User: What is the target?

Reply: It is an autophagy-related protein from Bilateria, possibly a single domain of it.

User: Here are the sequences.

Target: MKYRFKDETPLEQRKQEAEKIRAKYPERVPVVLERVPKSDIPEIDKRKFLVPSDITIAQFKWIILKRIQLAPEKAIFLFVNKTIPTTSATLGEIYAEHKDEDSFLYMAYAGENTFG

Starting binder: GGKSEKELKKFARELKELFRTLKKKKASKEEIKRAFMEFFKKKGISAMELYIALEVQYLPSWDGDEKDEKYIEEVIELAKIVREIIKEEQ

Structure prediction before any mutation:
């Protein structure tokens, strides 16, 4: 998946930004969260987040659901490297395995109709 | 537990205002923890319920604006104190 943050920001700048924020807040992980293109759900107003390393994917998904202001019956999917991460995994575990070379964790979200 | 999402949002906002008040009075960390524990008891809410509500309400995000830095520091410190209370109760 192509991420706009990567297209808009040179690699060295992304590395410096992630290094600075990681040094200041070591108990959190820097996440870039972008909507899958062609998804019919609203786009969240920010794309860079400091997420506690000890919360689960399930908890983070719930936080994002509340930020997107979806209709109550709708659901979202979260993706890391084109796969759906295990909901019981912590953000710290996902970060260690899937962080980018720039030290951001890249994630995508989509509505359930995106794949149908 | 079992508070509505609307109540959790209200309690998260109230806790943040309490935090700001205590910081202005230069309360120690231990005084702040004691006040938070009294807040949890008075509202009938667990520390874990409110910790998640704080992250829902105030999850730090940024777009490179300098105003974000002070806000991020405040909400992370607030959440960290609540998380410490959770760990001490276990």
């Amino acid at each position: 998946m192509k991420y706009r943050f990567k297209d808009e920001t040179p690699l060295e700048q992304r590395k410096q930004e992630a290094e600075k924020i990681r040094a200041k807040y070591p108990e959190r992980v820097p996440v870039v969260l972008e909507r899958v293109p062609k998804s019919d759900i609203p786009e969240i107003d920010k794309r860079k987040f400091l997420v506690p390393s000890d919360i689960t994917i399930a908890q983070f998904k719930w936080i994002i659901l509340k930020r997107i202001q979806l209709a109550p019956e709708k659901a979202i999917f979260l993706f890391v490297n084109k796969t759906i991460p295990t909901t019981s995994a912590t953000l710290g575990e996902i970060y260690a395995e899937h962080k980018d070379e720039d030290s951001f964790l890249y994630m995508a979200y989509a509505g359930e109709n995106t794949f149908g | 537990g079992g508070k509505s999402e609307k109540e959790l949002k209200k309690f998260a906002r109230e806790l943040k205002e309490l935090f700001r008040t205590l910081k202005k009075k230069k309360a120690s960390k231990e005084e702040i923890k004691r006040a938070f524990m009294e807040f949890f008891k008075k509202k009938g809410i667990s520390a874990m319920e409110l910790y998640i509500a704080l992250e829902v309400q105030y999850l730090p995000s940024w777009d490179g604006d300098e105003k974000d830095e002070k806000y991020i520091e405040e909400v992370i410190e607030l959440a960290k104190i609540v998380r410490e209370i959770i760990k001490e109760e276990q």

Where does this 90-residue minibinder sit?

Reply: Its third and fourth helices and the loop between them cover a target surface with hydrophobic residues such as Y25, F49, L50 and I63, among charged ones such as K24, R28, D54 and K66. All structures and outcomes here come from computation, so they are plausible but untested. Each mutant is made from and compared with the template, the best design so far.

User: Binder E73, in helix 4, lies against target K24 and forms a salt bridge with it. What does E73->R do?

Reply: Predicted binding is about the same. Arginine loses the bridge and only grazes target Y25, so this charge pair seems dispensable. The template stays.

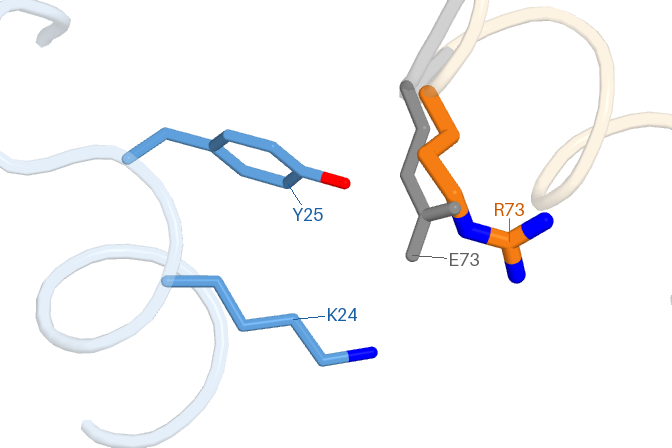
E73->R near target K24 and Y25, with the old side chain gray, the new one orange and target residues blue. These views use one predicted model apiece and draw its polar contacts as dashes; the text follows the consensus of the predictions, so the two can differ.

User: In the binder's loop, S61 rests on target K46 and F49. What about S61->K?

Reply: The modelled interface deteriorates. Lysine pairs with target D45 and still touches K46, but leaves F49 and presses against the like-charged R67. A long, charged side chain may fit poorly here.

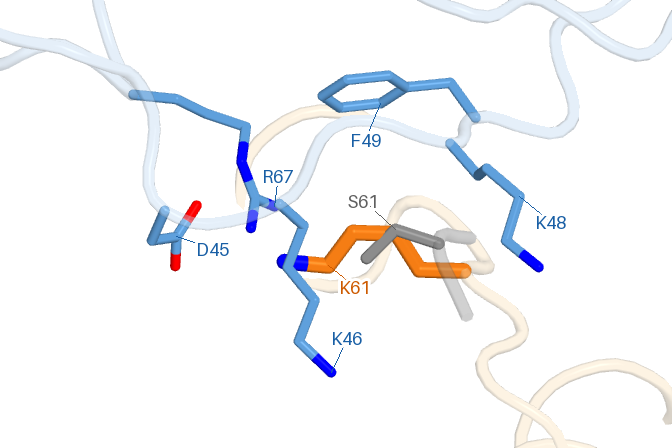
S61->K with target D45, K46, F49 and R67.

User: R83, in binder helix 4, forms a salt bridge with target D54. How does R83->L fare?

Reply: It is expected to be a weaker binder. Leucine finds no lasting contact with the target, so probably nothing makes up for the lost bridge.

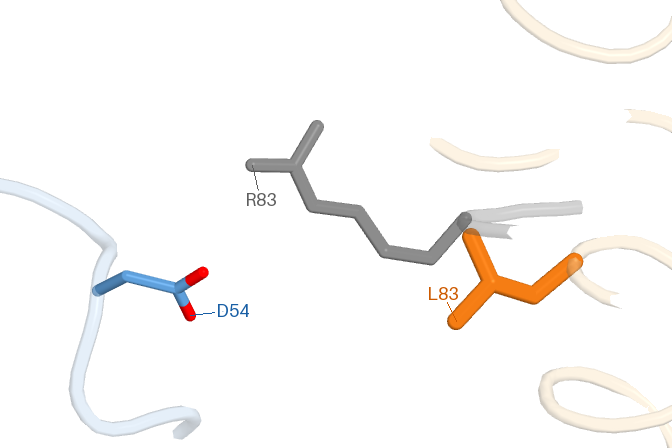
R83->L beside target D54.

User: Binder P60 sits against target R28, and its backbone hydrogen-bonds to that of target L50. What happens with P60->D?

Reply: Predicted binding is much weaker. Aspartate touches target F49 and pairs with R67, but comes near the like-charged D45 and loses the L50 bond. New contacts from binder I52 to target I63 and binder K87 to target D54 do not compensate. Proline's ring may be needed to shape the loop.

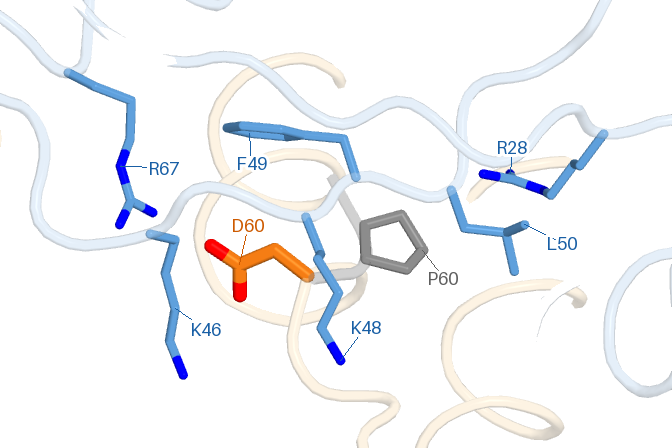
P60->D with target R28, F49, L50 and R67.

User: Back at binder R83 and its bridge to target D54, what about R83->F?

Reply: This mutant is predicted to bind more weakly. The ring settles on target I55 and Q59, but like leucine it cannot pair with D54, which suggests that charge is worth more here than hydrophobic contact.

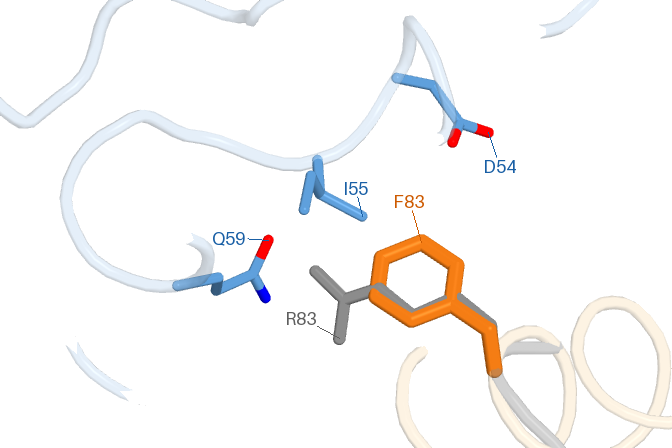
R83->F with target D54, I55 and Q59, the old binder overlaid on the new pose.

User: Binder I76, in helix 4, lies on target Y25 and R28. What does I76->W do?

Reply: The modelled interface deteriorates. Tryptophan keeps both partners and reaches target L50, while binder M48 and I52 gain contacts with target Q59 and I63. However, binder P60 loses its backbone bond to L50 and binder I72 leaves Y25. The bulky ring probably displaces its neighbours.

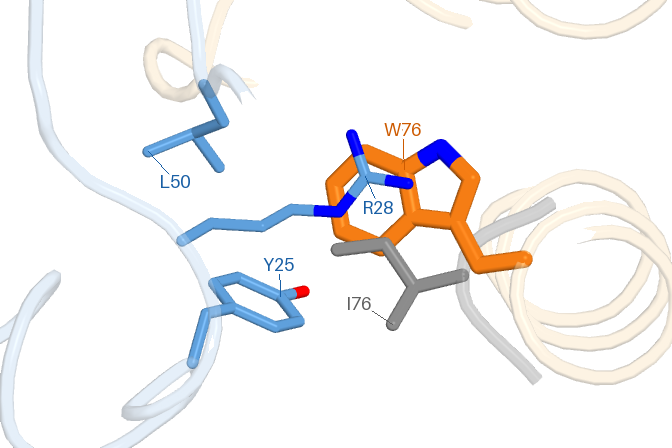
I76->W among target Y25, R28 and L50.

User: E5, in binder helix 1, touches target K66 and forms a salt bridge with it. And E5->Q?

Reply: Predicted binding hardly changes. Neutral glutamine only brushes K66, so the bridge appears to add little, perhaps because water competes for such charges. The template stays.

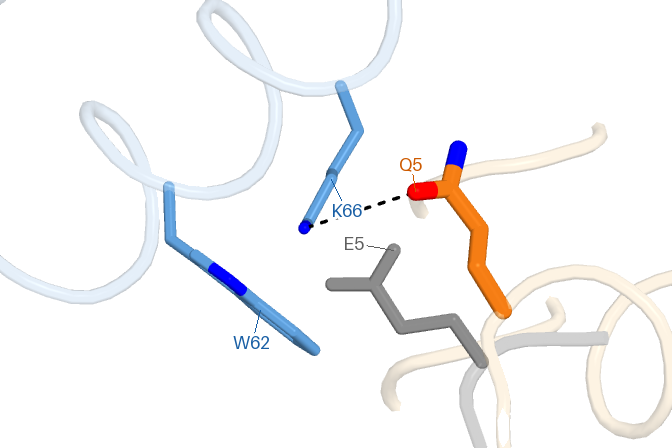
E5->Q near target W62 and K66.

User: What about S61->E, at the binder serine that rests on target K46 and F49?

Reply: A weaker binder is expected. Glutamate keeps both contacts and pairs with target R67, and binder E69 gains a bridge to target K20. Those contacts do not explain the loss, but since either charge does worse, serine's small size may be what suits this loop.

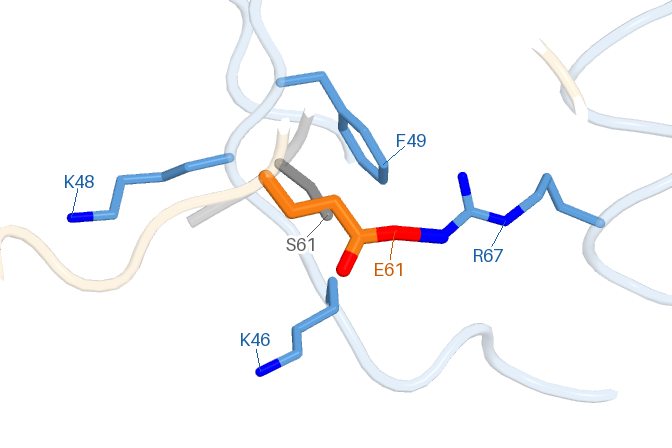
S61->E with target K46, F49 and R67.

User: Binder Y51, in helix 3, lightly touches target P52, D54 and I55. What comes of Y51->F?

Reply: The modelled interface is about as good as before. Phenylalanine still skims P52 and I55, though not D54, so the hydroxyl seems unimportant. The template is unchanged.

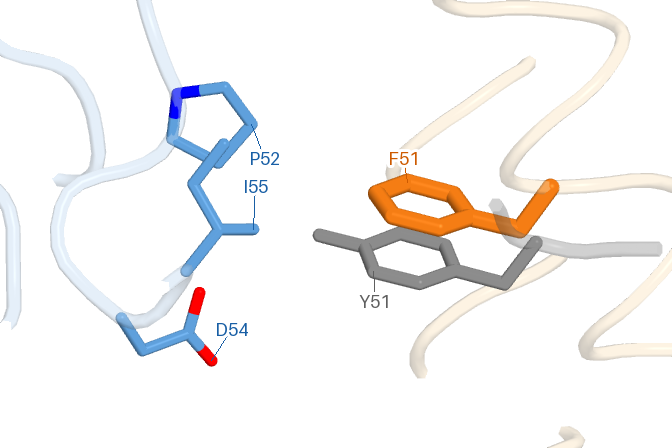
Y51->F beside target P52, D54 and I55.

User: In the loop, binder L59 leans on target F49. How does L59->Y do?

Reply: Predicted binding is weaker. Tyrosine touches both F49 and L50 of the target, but the backbone bond from binder P60 to L50 disappears. The larger side chain may push the loop off the target's strand.

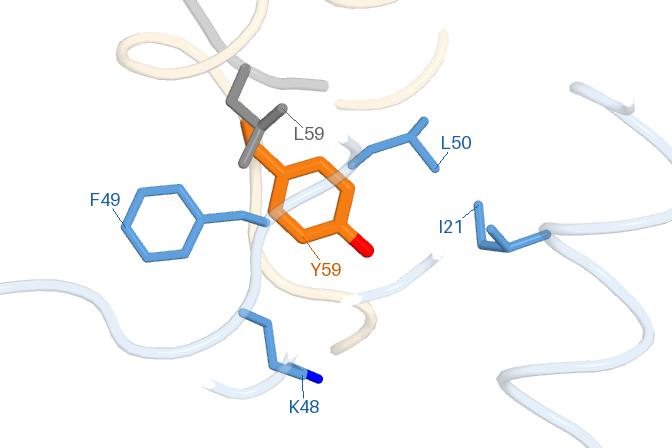
L59->Y with target I21, K48, F49 and L50, the old binder overlaid on the new pose.

User: Take binder I76 again, on target Y25 and R28. What about I76->V?

Reply: It is predicted to bind much more tightly, and it becomes the template. Valine keeps both contacts with one carbon fewer, and binder R83 now also lies against target D54. The smaller side chain probably lets helix 4 seat more comfortably.

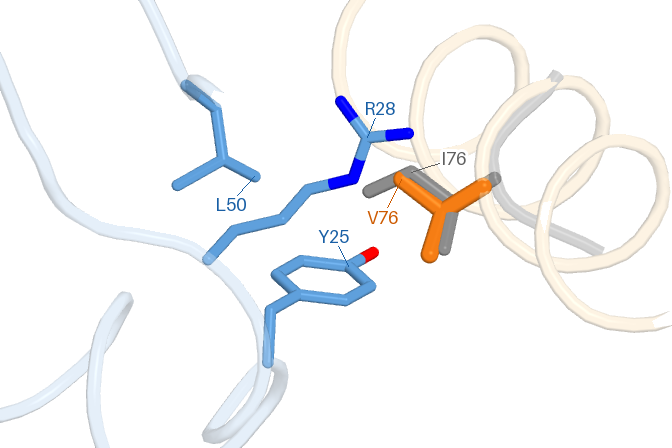
I76->V among target Y25, R28 and L50.

User: One helical turn away, binder I72 rests on target Y25. What does I72->F do?

Reply: The modelled interface improves, so the template now carries I76->V/I72->F. Phenylalanine makes only light contact with target I21, Y25 and L50. Binder K80 gains a salt bridge to target E27, while binder W62 loses contact with target P30 and F104. The ring may cover this hydrophobic patch more broadly, though the contacts give no clear explanation.

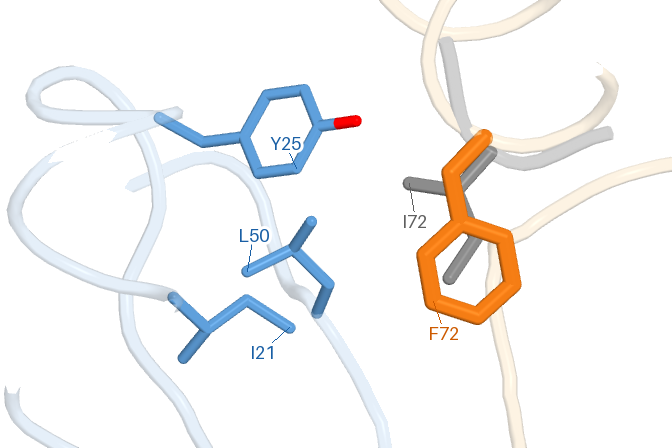
I72->F with target I21, Y25 and L50.

User: In this template, binder P60 lies on target L50 and keeps its backbone bond to it. What about P60->I?

Reply: It is expected to be a much weaker binder. Isoleucine keeps the bond and touches target F49, V51 and I63, but other contacts rearrange: binder V76 leaves target R28, binder I52 moves from target Q59 to W62, and binder D63 swaps target R47 for K46. As with aspartate, losing proline's constraint on the loop is a likely cause.

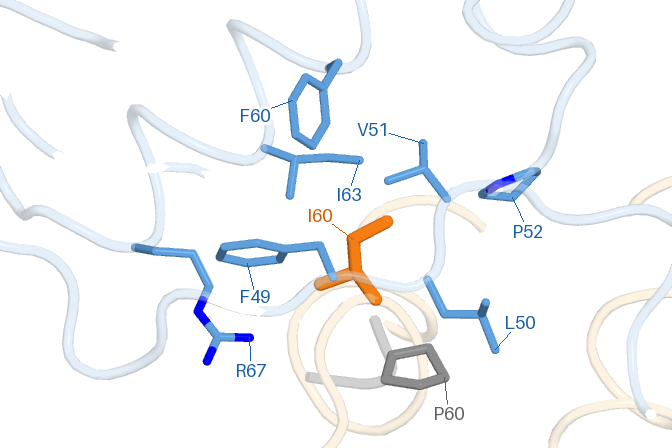
P60->I with target F49, L50, V51 and I63.

User: Binder V76 sits on target Y25 and R28. What happens with V76->L?

Reply: Predicted binding is far weaker. Like tryptophan, leucine extends to target L50. Binder W62 regains target F104, but binder I52 leaves target Q59, and the bridges from binder D63 to target R47 and binder K80 to target E27 break. Anything larger than valine seems to crowd this spot, although the penalty does not simply follow size.

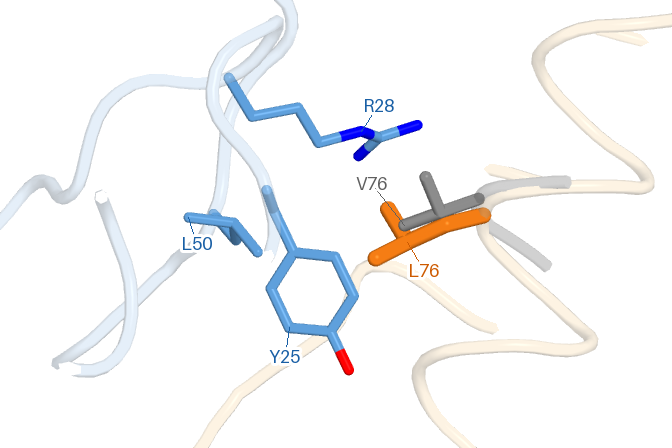
V76->L among target Y25, R28 and L50.

User: Binder E73 now has a backbone hydrogen bond to target Y25 as well as its contact and bridge with K24. And E73->D?

Reply: Predicted binding stays level, and the template is kept. Aspartate still pairs with K24 and hydrogen-bonds to Y25, and binder F72 settles onto Y25. With arginine also tolerated, this position looks permissive.

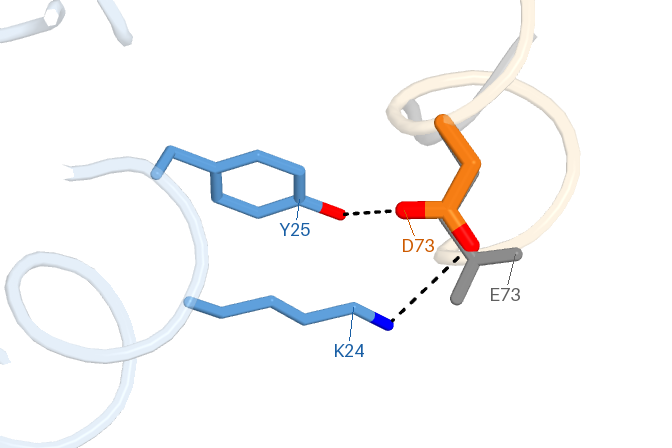
E73->D beside target K24 and Y25.

User: E55, in binder helix 3, forms a salt bridge with target R28 and touches target P52 and I63. What does E55->A do?

Reply: The modelled interface deteriorates. Alanine keeps P52 and has a backbone hydrogen bond to R28, but the bridge is gone and the binder shifts. Binder K3, E5 and L8 gain contacts around target W62, K66 and R67, while binder V56 leaves K66 and the loop loses its backbone bonds to target L50 and R67. The glutamate probably holds the binder in position.

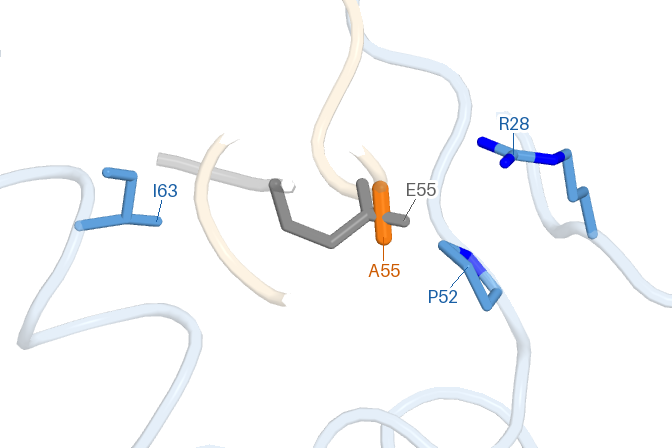
E55->A with target R28, P52 and I63.

User: Binder Y58, late in helix 3, only grazes target R67. What about Y58->P?

Reply: A far weaker binder is expected, and the model cannot place it on the target with confidence. Proline lacks the amide hydrogen that a helix uses for bonding, so it may distort the approach to the loop, besides removing the tyrosine ring.

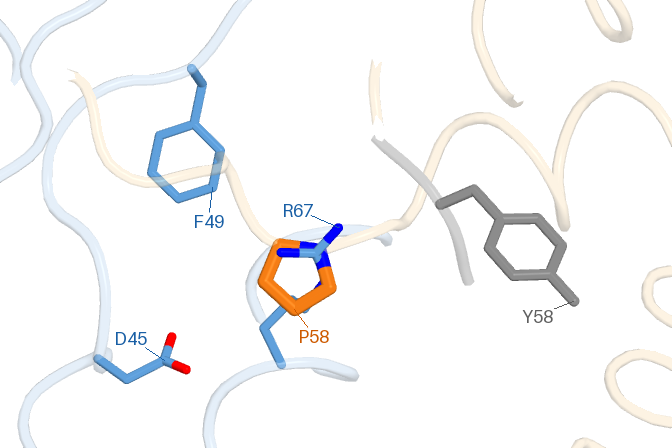
Y58->P with target D45, F49 and R67, the mutant overlaid on the earlier design's pose.

User: Binder I52, in helix 3, rests on target Q59. How does I52->L fare?

Reply: There is no real change in predicted binding, so the template stays. Leucine keeps the Q59 contact, and binder V56 picks up target W62. Either hydrophobic shape appears to fit.

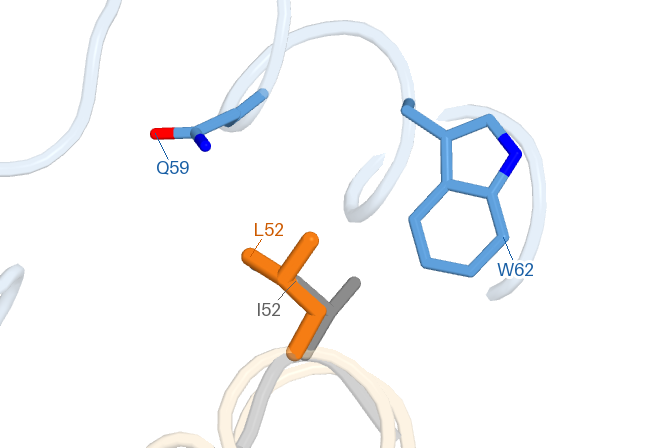
I52->L near target Q59 and W62.

User: What about Y58->L, at the binder tyrosine that brushes target R67?

Reply: This mutant is predicted to bind much more weakly. Leucine has no stable target contact, although binder F72 sits more firmly on target Y25 and L50. The contacts do not account for so large a loss. Since leucine suits helices, the tyrosine itself may matter, perhaps by supporting the binder's fold.

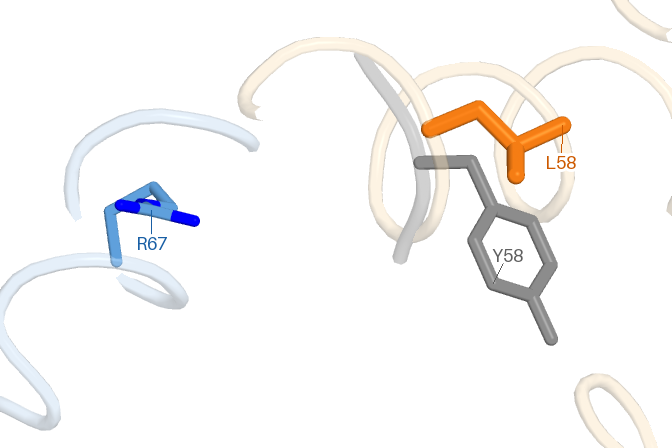
Y58->L beside target R67.

User: Which design is best overall?

Reply: The one carrying I76->V/I72->F. Its interface is modelled with confidence, and its predicted binding is much stronger than at the start.

Final binder: GGKSEKELKKFARELKELFRTLKKKKASKEEIKRAFMEFFKKKGISAMELYIALEVQYLPSWDGDEKDEKYFEEVVELAKIVREIIKEEQ

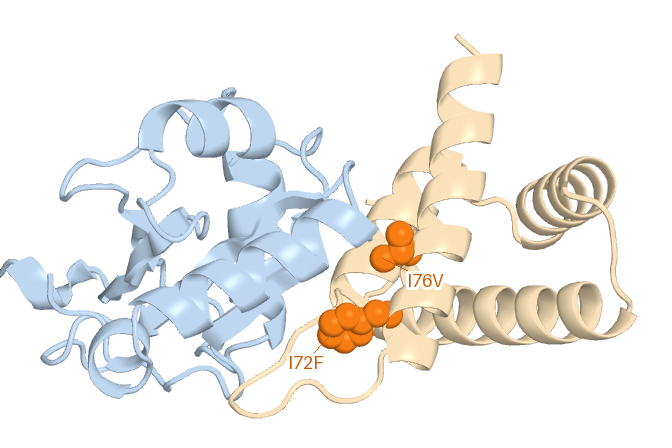
The whole final complex, with the target pale blue, the binder pale orange and the side chains that differ from the start as orange spheres.

User: So what does this target want from a binder?

Reply: The predictions favor a loop held against the target's strand at K48 to L50. Binder P60 and W62 make backbone bonds there, with leucine preferred at 59, proline at 60 and a small serine at 61. Binder W62 also covers target I21, F49 and L50 and hydrogen-bonds to target E17, though no mutant tests it.

On binder helix 4, they favor a compact valine at 76 against target Y25 and R28, phenylalanine at 72, and a positive R83 facing target D54. On helix 3, they favor an acidic E55 for target R28, and tyrosine at 58 despite its slight contact. Binder positions 5, 51, 52 and 73 tolerate the mutations tried.

The models argue against extra bulk at binder positions 59 and 76, long charged side chains at 61, hydrophobic replacements at 83, and giving up E55, Y58 or P60. A new contact often accompanies weaker predicted binding, so it is worth checking what that contact displaces.